# Fitting an antibody Fv to an Mrr-like domain

The target is a Clostridium restriction system protein with an Mrr-like N-terminal domain, and this sequence may be just one domain of it: MTISSSDIKKIINAYMPRQKWVSITDIQSLVKTHYSLSKEDEMPHTNTRPNNYPLWKHRIQGVLSNLKANGVIQHDIENNEYFLI

The starting binder is an antibody Fv: VH: QVQLVQSGAEVKKPGSSVKVSCKASGGTFSDNALSWVRQAPGQGLEWMGGIARIFDITNYAQKFQGRVTITADESTSTAYMELSSLRSEDTAVYYCARRPDDEYDDSGDYGSRLGIWGQGTTVTVSS VL: QSALTQPASVSASPGQSITISCTGTSSDVRRFNDVSWYQQHPGKAPKLLIFDVSKRPSGVSHRFSGSKSGNTASLTISGLQAEDEADYYCASERPGMIWVFGTGTKVTVL

The predicted pose of the binder on its target:
Amino acid sequence: MTISSSDIKKIINAYMPRQKWVSITDIQSLVKTHYSLSKEDEMPHTNTRPNNYPLWKHRIQGVLSNLKANGVIQHDIENNEYFLI
Amino acid sequence: QVQLVQSGAEVKKPGSSVKVSCKASGGTFSDNALSWVRQAPGQGLEWMGGIARIFDITNYAQKFQGRVTITADESTSTAYMELSSLRSEDTAVYYCARRPDDEYDDSGDYGSRLGIWGQGTTVTVSS
Amino acid sequence: QSALTQPASVSASPGQSITISCTGTSSDVRRFNDVSWYQQHPGKAPKLLIFDVSKRPSGVSHRFSGSKSGNTASLTISGLQAEDEADYYCASERPGMIWVFGTGTKVTVL
């Protein structure tokens, strides 16, 4: 069983600090803290990953992109940080 | 393709309220953020506020805080903007606008944009 | 909130190129990759031309291009045509779903 986008959204909604900039590594740490990642989650995503990102990190990027598209999170590309409203 | 269809033009007296509707047609109502933008005659575009259902978030421009209420009804695929205590300077065309539903991409950048606009609703405030 | 600064008007002859600037006073255009551009003909809703600084939606002419340098974004219209006569707005989304529009530029085709 691998982490779903729904699991990640729930973790972000519950535990990501609002109204401040949060690094991608801190977001990843929140996910690891609140979800027991499997060995399958740690396997490289093979379809679209130029950097051989683990599946769970790839899904975090997808969720963050979806939340940004909905205007509820902003991405600071220079510092690779996210702002949840 | 989703289209945003707004309610018809309104003529209002100062001190009254107006409620403009914005219905999604040709698709389902989505969690995507929807913004209200107005334009007074001969003036530029002015953001009023927006709603994003995904985290139950509504936000308003400070200028309109206390006078504007933005809501959405999923069952009818309709968003609403209500502006109270109308003044003559509230005479404007009111637009709803949002991001397209498509373009989900596992590695993608969806990009902030207002790609879908309603046709506009003219509100005239005169005594 | 501050508006993004644009020139009030720009004019040129058919076939020429023009560039419209968009300078942030309270936002960091360099820091965010979220500038979009809108075309508006009289009596019509705005139409998206460019998003993420330089990306063109499907159906938008290649004559429109976008770029940025420092805290200034630019829209270039090459091969100017009569139908390009319109108002043009830049916009940036700030954290919190807040949209900041530019002051607007009237483009006149001579």
């Amino acid at each position: 069983m691998t982490i779903s986008s729904s699991d990640i959204k729930k973790i972000i909604n519950a535990y990501m600090p609002r109204q401040k900039w949060v690094s991608i590594t801190d977001i990843q740490s929140l996910v690891k803290t609140h979800y027991s990642l499997s060995k399958e989650d740690e396997m490289p995503h093979t379809n679209t990953r130029p950097n051989n990102y683990p599946l769970w990190k790839h899904r975090i990027q997808g969720v963050l992109s979806n939340l940004k598209a909905n205007g509820v999170i902003q991405h600071d590309i220079e510092n690779n940080e996210y702002f949840l409203i | 393709q989703v289209q945003l269809v707004q309610s018809g033009a309104e003529v209002k007296k100062p001190g009254s309220s107006v409620k403009v509707s914005c219905k999604a047609s040709g698709g389902t109502f989505s969690d995507n953020a929807l913004s209200w933008v107005r334009q007074a005659p001969g003036q530029g575009l002015e953001w009023m506020g927006g709603i994003a259902r995904i985290f139950d978030i509504t936000n308003y421009a400070q200028k309109f805080q206390g006078r504007v209420t933005i809501t959405a009804d999923e069952s009818t695929s309709t968003a609403y903007m209500e502006l109270s205590s109308l003044r003559s300077e509230d005479t404007a065309v009111y637009y709803c606008a949002r991001r397209p539903d498509d373009e989900y991409d596992d590695s993608g950048d969806y990009g902030s944009r207002l790609g879908i606009w309603g046709q506009g609703t003219t509100v005239t405030v005169s005594s | 909130q501050s508006a993004l600064t644009q020139p009030a008007s720009v004019s040129a002859s058919p076939g020429q190129s023009i560039t419209i600037s968009c300078t942030g006073t309270s936002s960091d255009v360099r820091r965010f990759n979220d500038v979009s551009w809108y075309q508006q003909h009289p009596g019509k809703a705005p139409k998206l031309l460019i998003f993420d600084v330089s990306k063109r939606p499907s159906g938008v002419s290649h004559r429109f291009s976008g770029s940025k340098s420092g805290n200034t974004a630019s829209l270039t219209i090459s091969g100017l045509q009569a139908e390009d006569e319109a108002d043009y707005y830049c916009a940036s989304e700030r954290p919190g779903m807040i949209w900041v529009f530019g002051t607007g530029t009237k483009v006149t085709v001579l």

The site spans target helices carrying K9, N13 and H58 through N70, plus neighbouring loops and strands. Binder residues are marked HC (heavy chain) or LC (light chain) and numbered sequentially along each chain; unmarked residues are the target's. Every structure and outcome here is a computed prediction, not a laboratory measurement. Each step edits the current lead, the best design so far, and is compared with it.

## The loops around target N70

Problem 1. LC M97, in CDR-L3, rests against G71 and I85. How does LC M97->L alter predicted recognition?

Solution. Predicted recognition worsens, and the starting design stays the current lead. No reliable pose emerges. Branched leucine may fit less well than flexible methionine.

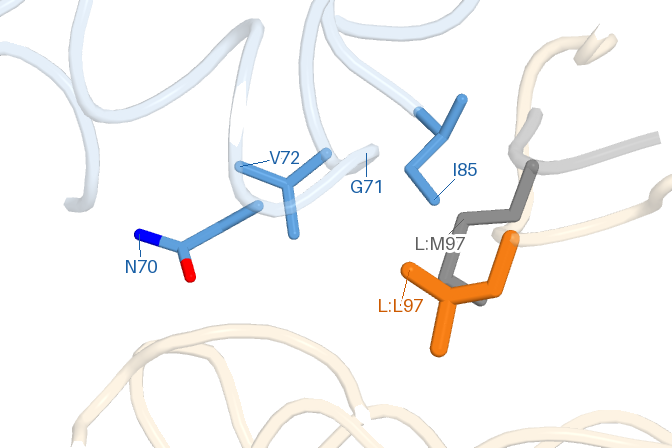
LC M97->L near G71 and I85, with the old side chain gray, the new one orange and target residues blue. Each close-up shows one of several predicted models, with close polar atoms joined by dashes; the text counts only contacts that most of the models share.

Problem 2. Neither HC R53 (CDR-H2) nor HC S107 (CDR-H3) steadily touches the target. Does HC R53->Q + HC S107->Y affect predicted binding?

Solution. It seems to: predicted binding improves, and both edits are carried forward. The pose shifts, HC Y107 meets T48 and HC Y110 reaches G62, while HC Q53 stays out of contact. The added ring may extend the interface, but neither edit is tested alone.

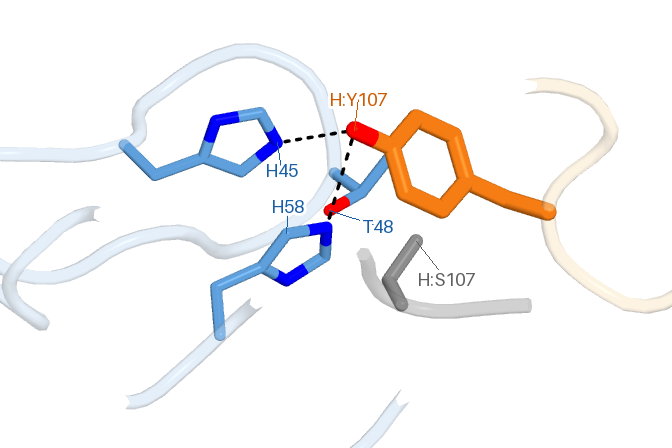
HC S107->Y near H45, T48 and H58, with the old binder laid onto the new pose.

Problem 3. HC N32, in CDR-H1, lies against N70 and hydrogen-bonds to it. Classify HC N32->H as enhancing, reducing or neutral for predicted affinity.

Solution. Strongly affinity-reducing, by prediction. The variant has no dependable placement. A bulkier imidazole probably cannot reproduce the pairing between two asparagine amides.

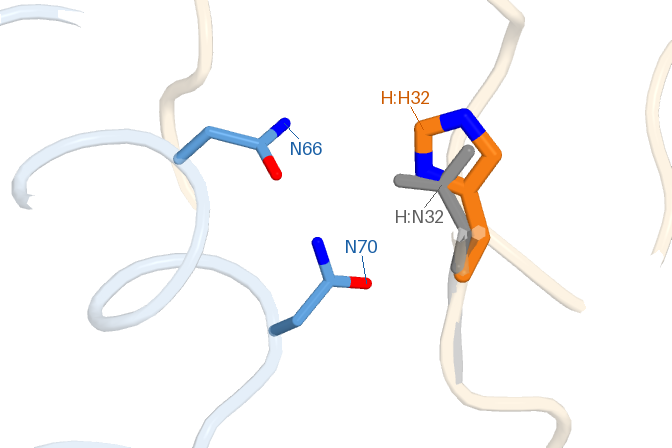
HC N32->H near N66 and N70, with the variant laid onto the earlier pose.

Problem 4. HC A33 (CDR-H1) touches N70 and makes a backbone hydrogen bond to it. HC F55 (CDR-H2) contacts I12, N13, L67, V72 and L84, with a backbone bond to R18. What does HC A33->Q + HC F55->L do to predicted affinity?

Solution. It lowers predicted affinity sharply, leaving the pose uncertain. Glutamine may suit alanine's spot poorly, or leucine may underfill the largely hydrophobic patch.

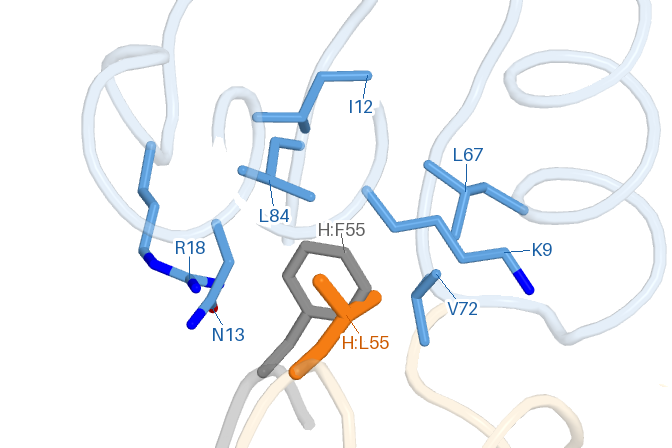
HC F55->L near I12, N13, L67, V72 and L84.

Problem 5. With the same contacts at stake, does HC A33->L + HC F55->L favour or disfavour predicted binding?

Solution. It strongly disfavours predicted binding, again without a settled pose. A nonpolar replacement for HC A33 does not rescue the pair, and either edit could be responsible.

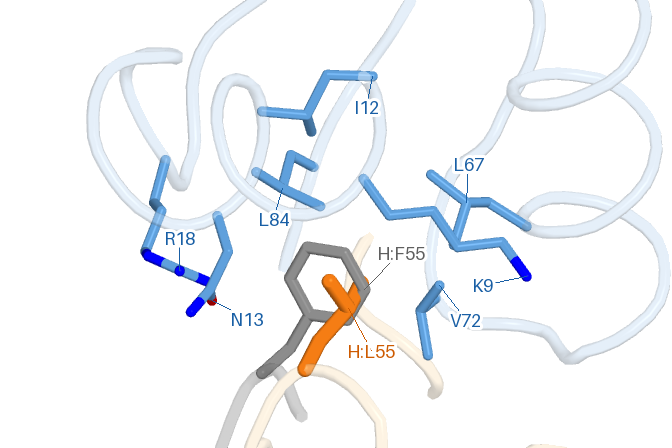
HC F55->L, from the double-leucine variant, near I12, L67, V72 and L84.

Problem 6. Does HC A33->I alone, at that N70 contact, tend to improve or spoil predicted binding?

Solution. It spoils predicted binding badly, and no trustworthy pose is found. Changing alanine is enough by itself, so the cost of HC F55->L remains unknown. The fit beside N70 appears sensitive to side-chain shape.

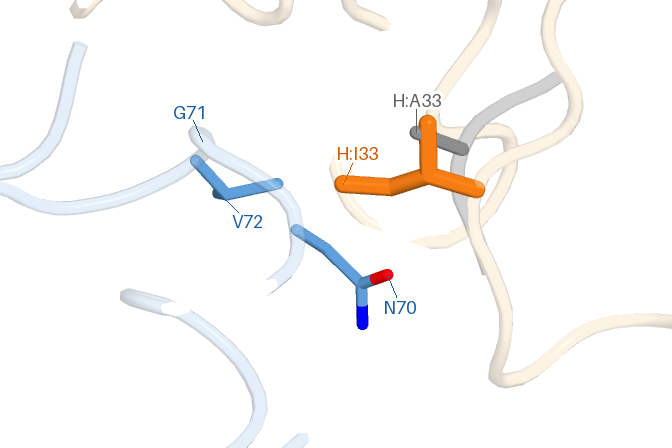
HC A33->I near N70, G71 and V72.

Problem 7. HC D31 (CDR-H1) makes a backbone hydrogen bond to K9, and HC G111 (CDR-H3) grazes A69. How does HC D31->N + HC G111->N alter predicted recognition?

Solution. Predicted recognition worsens greatly, with no clear docking arrangement. Losing a negative charge near lysine could matter, as could losing glycine's backbone freedom; the pair cannot separate them.

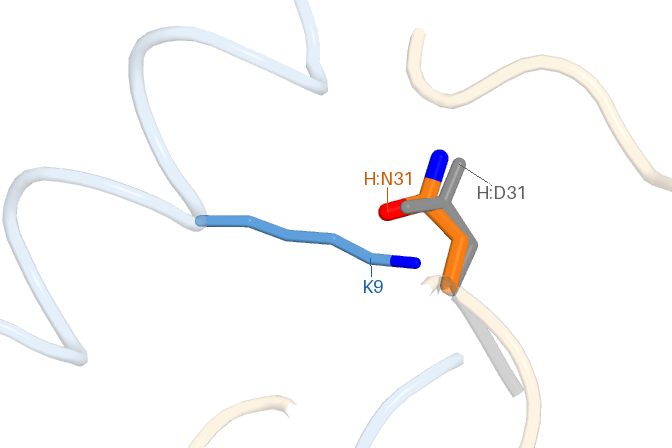
HC D31->N near K9, with the variant laid onto the earlier pose.

Problem 8. HC A33 still touches and hydrogen-bonds to N70. Does HC A33->G affect predicted binding?

Solution. It seems to: predicted binding weakens greatly, and the pose is unresolved. Since smaller and larger residues both fare badly, alanine probably fills a tight space while steadying the bonding backbone.

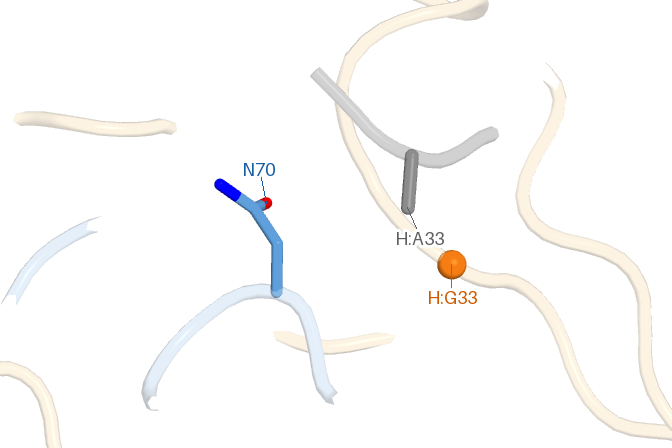
HC A33->G beside N70.

Problem 9. HC I54 (CDR-H2) touches K9 and makes a backbone bond to N13; HC R99 (CDR-H3) leans on N70. Classify the predicted effect of HC I54->H + HC R99->A on affinity.

Solution. Strongly affinity-reducing in the prediction, which yields no convincing pose. Histidine may sit poorly along lysine's aliphatic stem, or alanine may leave a gap at N70. Neither edit is isolated.

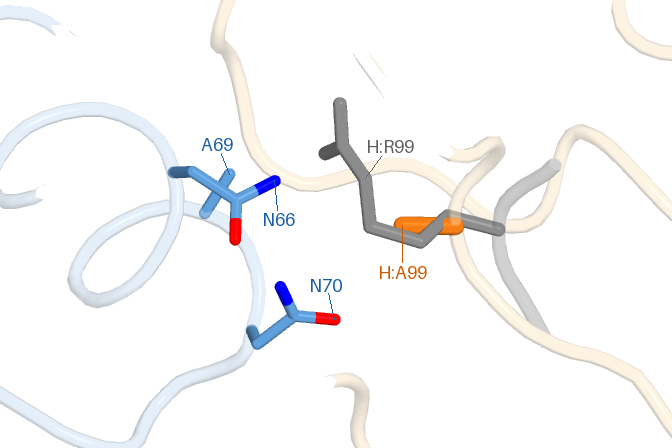
HC R99->A near N66, A69 and N70.

## CDR-H3 and its surroundings

Problem 10. HC Y104, in CDR-H3, contacts S5, G62, V63 and N66 and hydrogen-bonds to K9 and N66. What does HC Y104->T do to predicted affinity?

Solution. Nothing meaningful: predicted affinity holds steady, and the current lead is kept. Threonine makes no steady target contact, so tyrosine's many contacts apparently bring little net benefit.

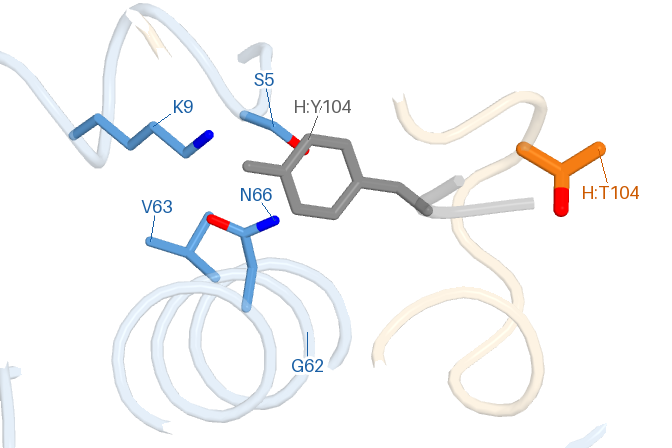
HC Y104->T near S5, K9, G62, V63 and N66.

Problem 11. HC E103, also in CDR-H3, has no steady target contact. Does HC E103->D favour or disfavour predicted binding?

Solution. It strongly favours predicted binding, and the variant becomes the current lead. Aspartate makes no steady contact either, so contacts do not explain the gain. The shorter acid might stabilise the loop's bound shape.

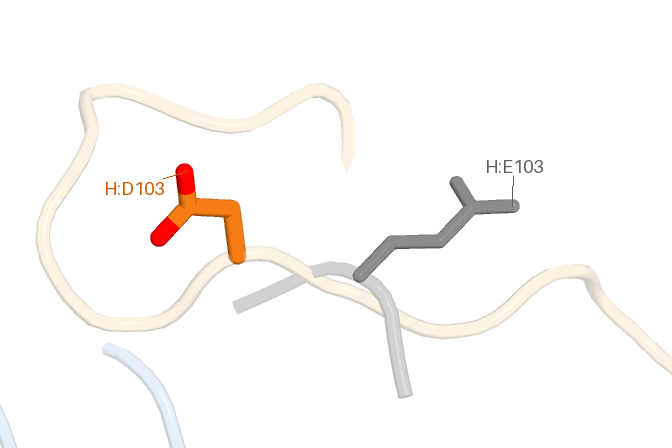
HC E103->D, with no target residue close enough to draw.

Problem 12. LC D34, in CDR-L1, makes no lasting contact with the target. Does LC D34->Y tend to improve or spoil predicted binding?

Solution. It tends to spoil predicted binding. Tyrosine gains no contact, and HC S112 loses its hydrogen bond to the A69 backbone. The larger, uncharged residue may disturb CDR-H3 indirectly.

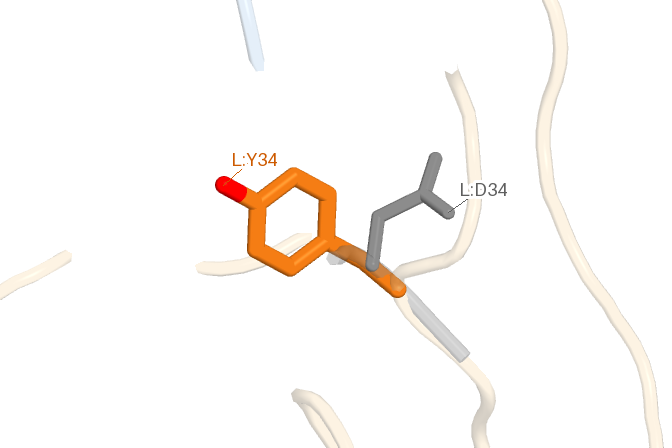
LC D34->Y, with no target residue within drawing range.

Problem 13. HC Y104 keeps its earlier contacts and now has a backbone bond to H58. How does HC Y104->W alter predicted recognition?

Solution. Predicted recognition worsens. Tryptophan lies against H58 and R59 instead, while the bonds from HC N32 to N66 and from the HC D105 backbone to H45 disappear. Since threonine is tolerated, disruption by the bulky indole is a likelier cause than losing tyrosine's contacts.

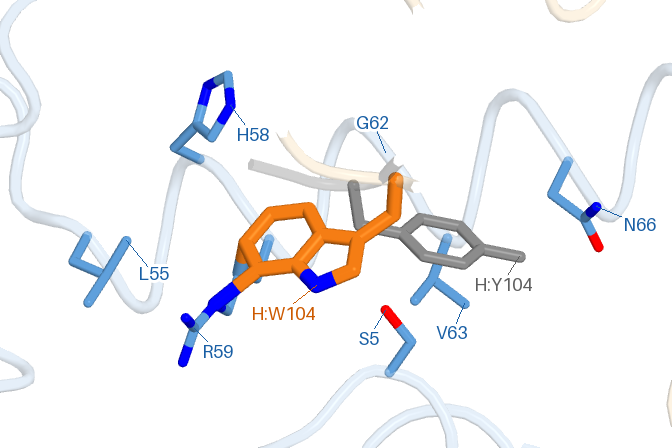
HC Y104->W near H58, R59, G62 and N66.

## The target's A69 to G71 edge and nearby patch

Problem 14. LC G96, in CDR-L3, shares a backbone-to-backbone hydrogen bond with G71. Does LC G96->L affect predicted binding?

Solution. It seems to: predicted binding weakens greatly. Leucine reaches I73, Q74 and I85, but the G71 bond goes, as does the bond from HC S112 to A69. Glycine probably permits a close backbone approach that extra hydrophobic contact cannot replace.

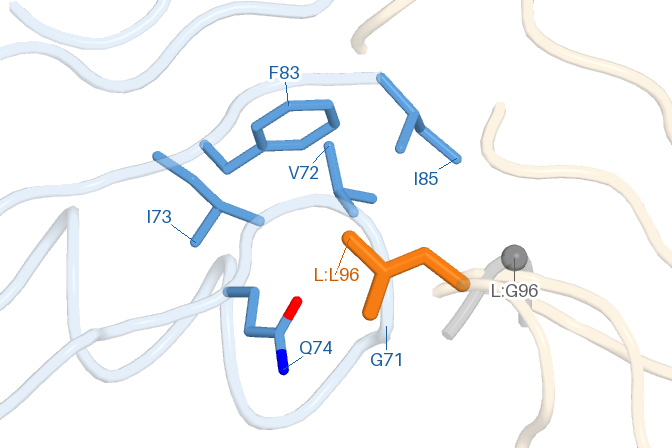
LC G96->L near G71, I73, Q74 and I85.

Problem 15. LC E93, in CDR-L3, only brushes A69, N70 and G71. Classify the predicted effect of LC E93->P on affinity.

Solution. Affinity-enhancing, by prediction, and the edit joins the current lead. Proline has no steady target contact, but HC R99 and HC S112 settle against A69, and HC D31 gains a backbone bond to N66. Stiffening CDR-L3 or removing an awkward charge may help the heavy chain seat.

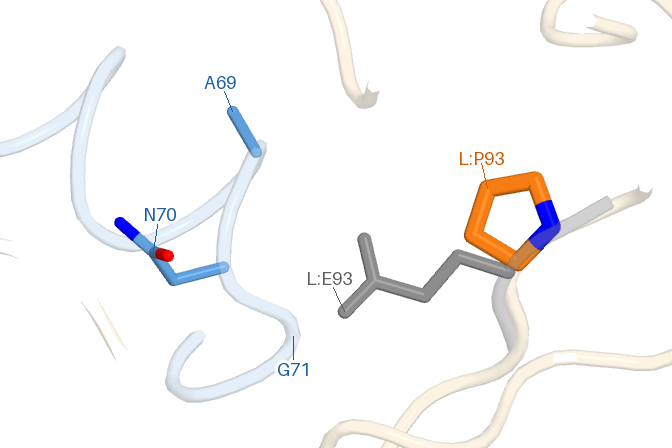
LC E93->P near A69, N70 and G71.

Problem 16. HC G111 just skims A69. What does HC G111->S do to predicted affinity?

Solution. It lowers predicted affinity. Serine also skims A69. HC R99 reaches N70, and backbone bonds form from HC Y110 to S65 and LC M97 to G71. However, HC D31 loses its N66 bond, and HC Y104 its H58 bond and G62 contact. Glycine may allow a better loop shape, which would also fit the earlier asparagine pair.

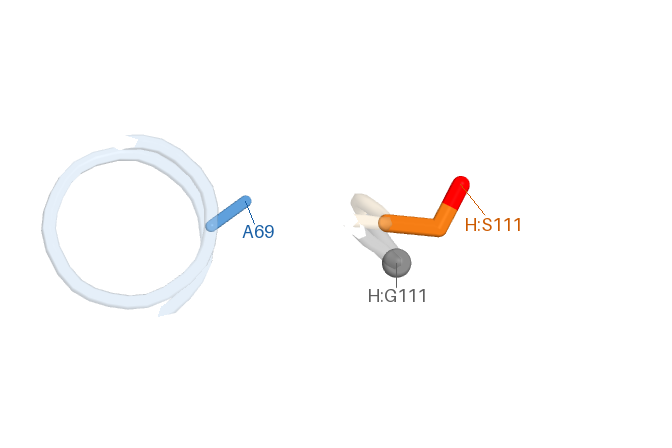
HC G111->S beside A69.

Problem 17. HC F55 contacts K9, I12, N13, L67, V72 and L84. HC S112, in CDR-H3, touches A69 and bonds to its backbone. Does HC F55->Y + HC S112->H favour or disfavour predicted binding?

Solution. It strongly disfavours predicted binding. The pose shifts: tyrosine leaves I12, N13 and L84, touches N70 and bonds to N66, while histidine spreads over A69, N70 and G71. HC D31 loses its K9 salt bridge and both backbone bonds. New links from HC R99 to N70, HC D109 to K68 and LC D34 to Q74 evidently do not compensate. Either the added hydroxyl or the larger histidine could be responsible.

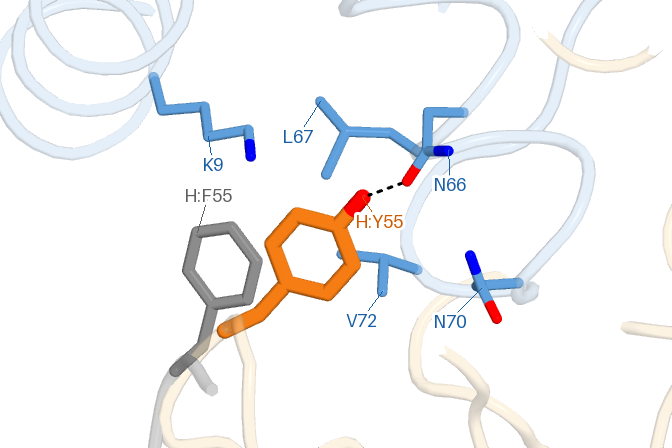
HC F55->Y near K9, N66, L67, N70 and V72, with the old binder laid onto the new pose.

## What the target wants

The best design carries HC R53->Q + HC E103->D + HC S107->Y + LC E93->P and is predicted to bind far better than the start, with a confidently modelled interface: VH: QVQLVQSGAEVKKPGSSVKVSCKASGGTFSDNALSWVRQAPGQGLEWMGGIAQIFDITNYAQKFQGRVTITADESTSTAYMELSSLRSEDTAVYYCARRPDDDYDDYGDYGSRLGIWGQGTTVTVSS VL: QSALTQPASVSASPGQSITISCTGTSSDVRRFNDVSWYQQHPGKAPKLLIFDVSKRPSGVSHRFSGSKSGNTASLTISGLQAEDEADYYCASPRPGMIWVFGTGTKVTVL

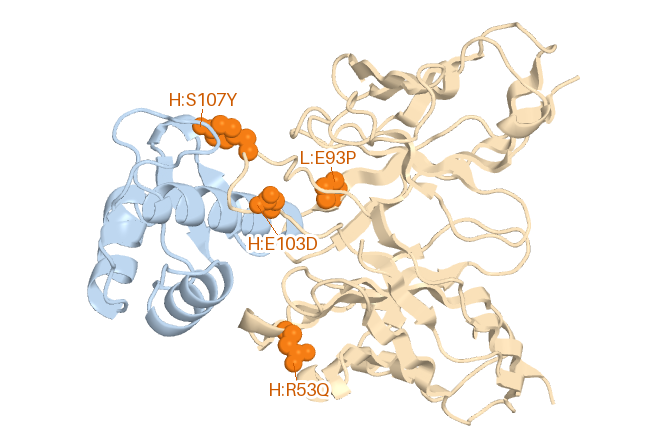
The final complex, target pale blue and binder pale orange, with side chains that differ from the start as orange spheres.

The predictions favour a close polar fit along N66 to G71: asparagine at HC 32, alanine at HC 33, and glycine at LC 96 and HC 111. LC 97 prefers methionine to leucine.

The best design also places HC F55 on the hydrophobic patch of I12, L67, V72 and L84, HC D31 and HC I54 at K9, HC R99 and HC S112 at A69, and HC Y107 at T48 and H58. These are sensible to keep, although each is changed only in pairs. Outside direct contact, the predictions favour aspartate at HC 103 and proline at LC 93.

They argue against resizing HC A33, adding bulk at HC 104 or LC 34, and trading the backbone bonds at A69 and G71 for more side-chain contact.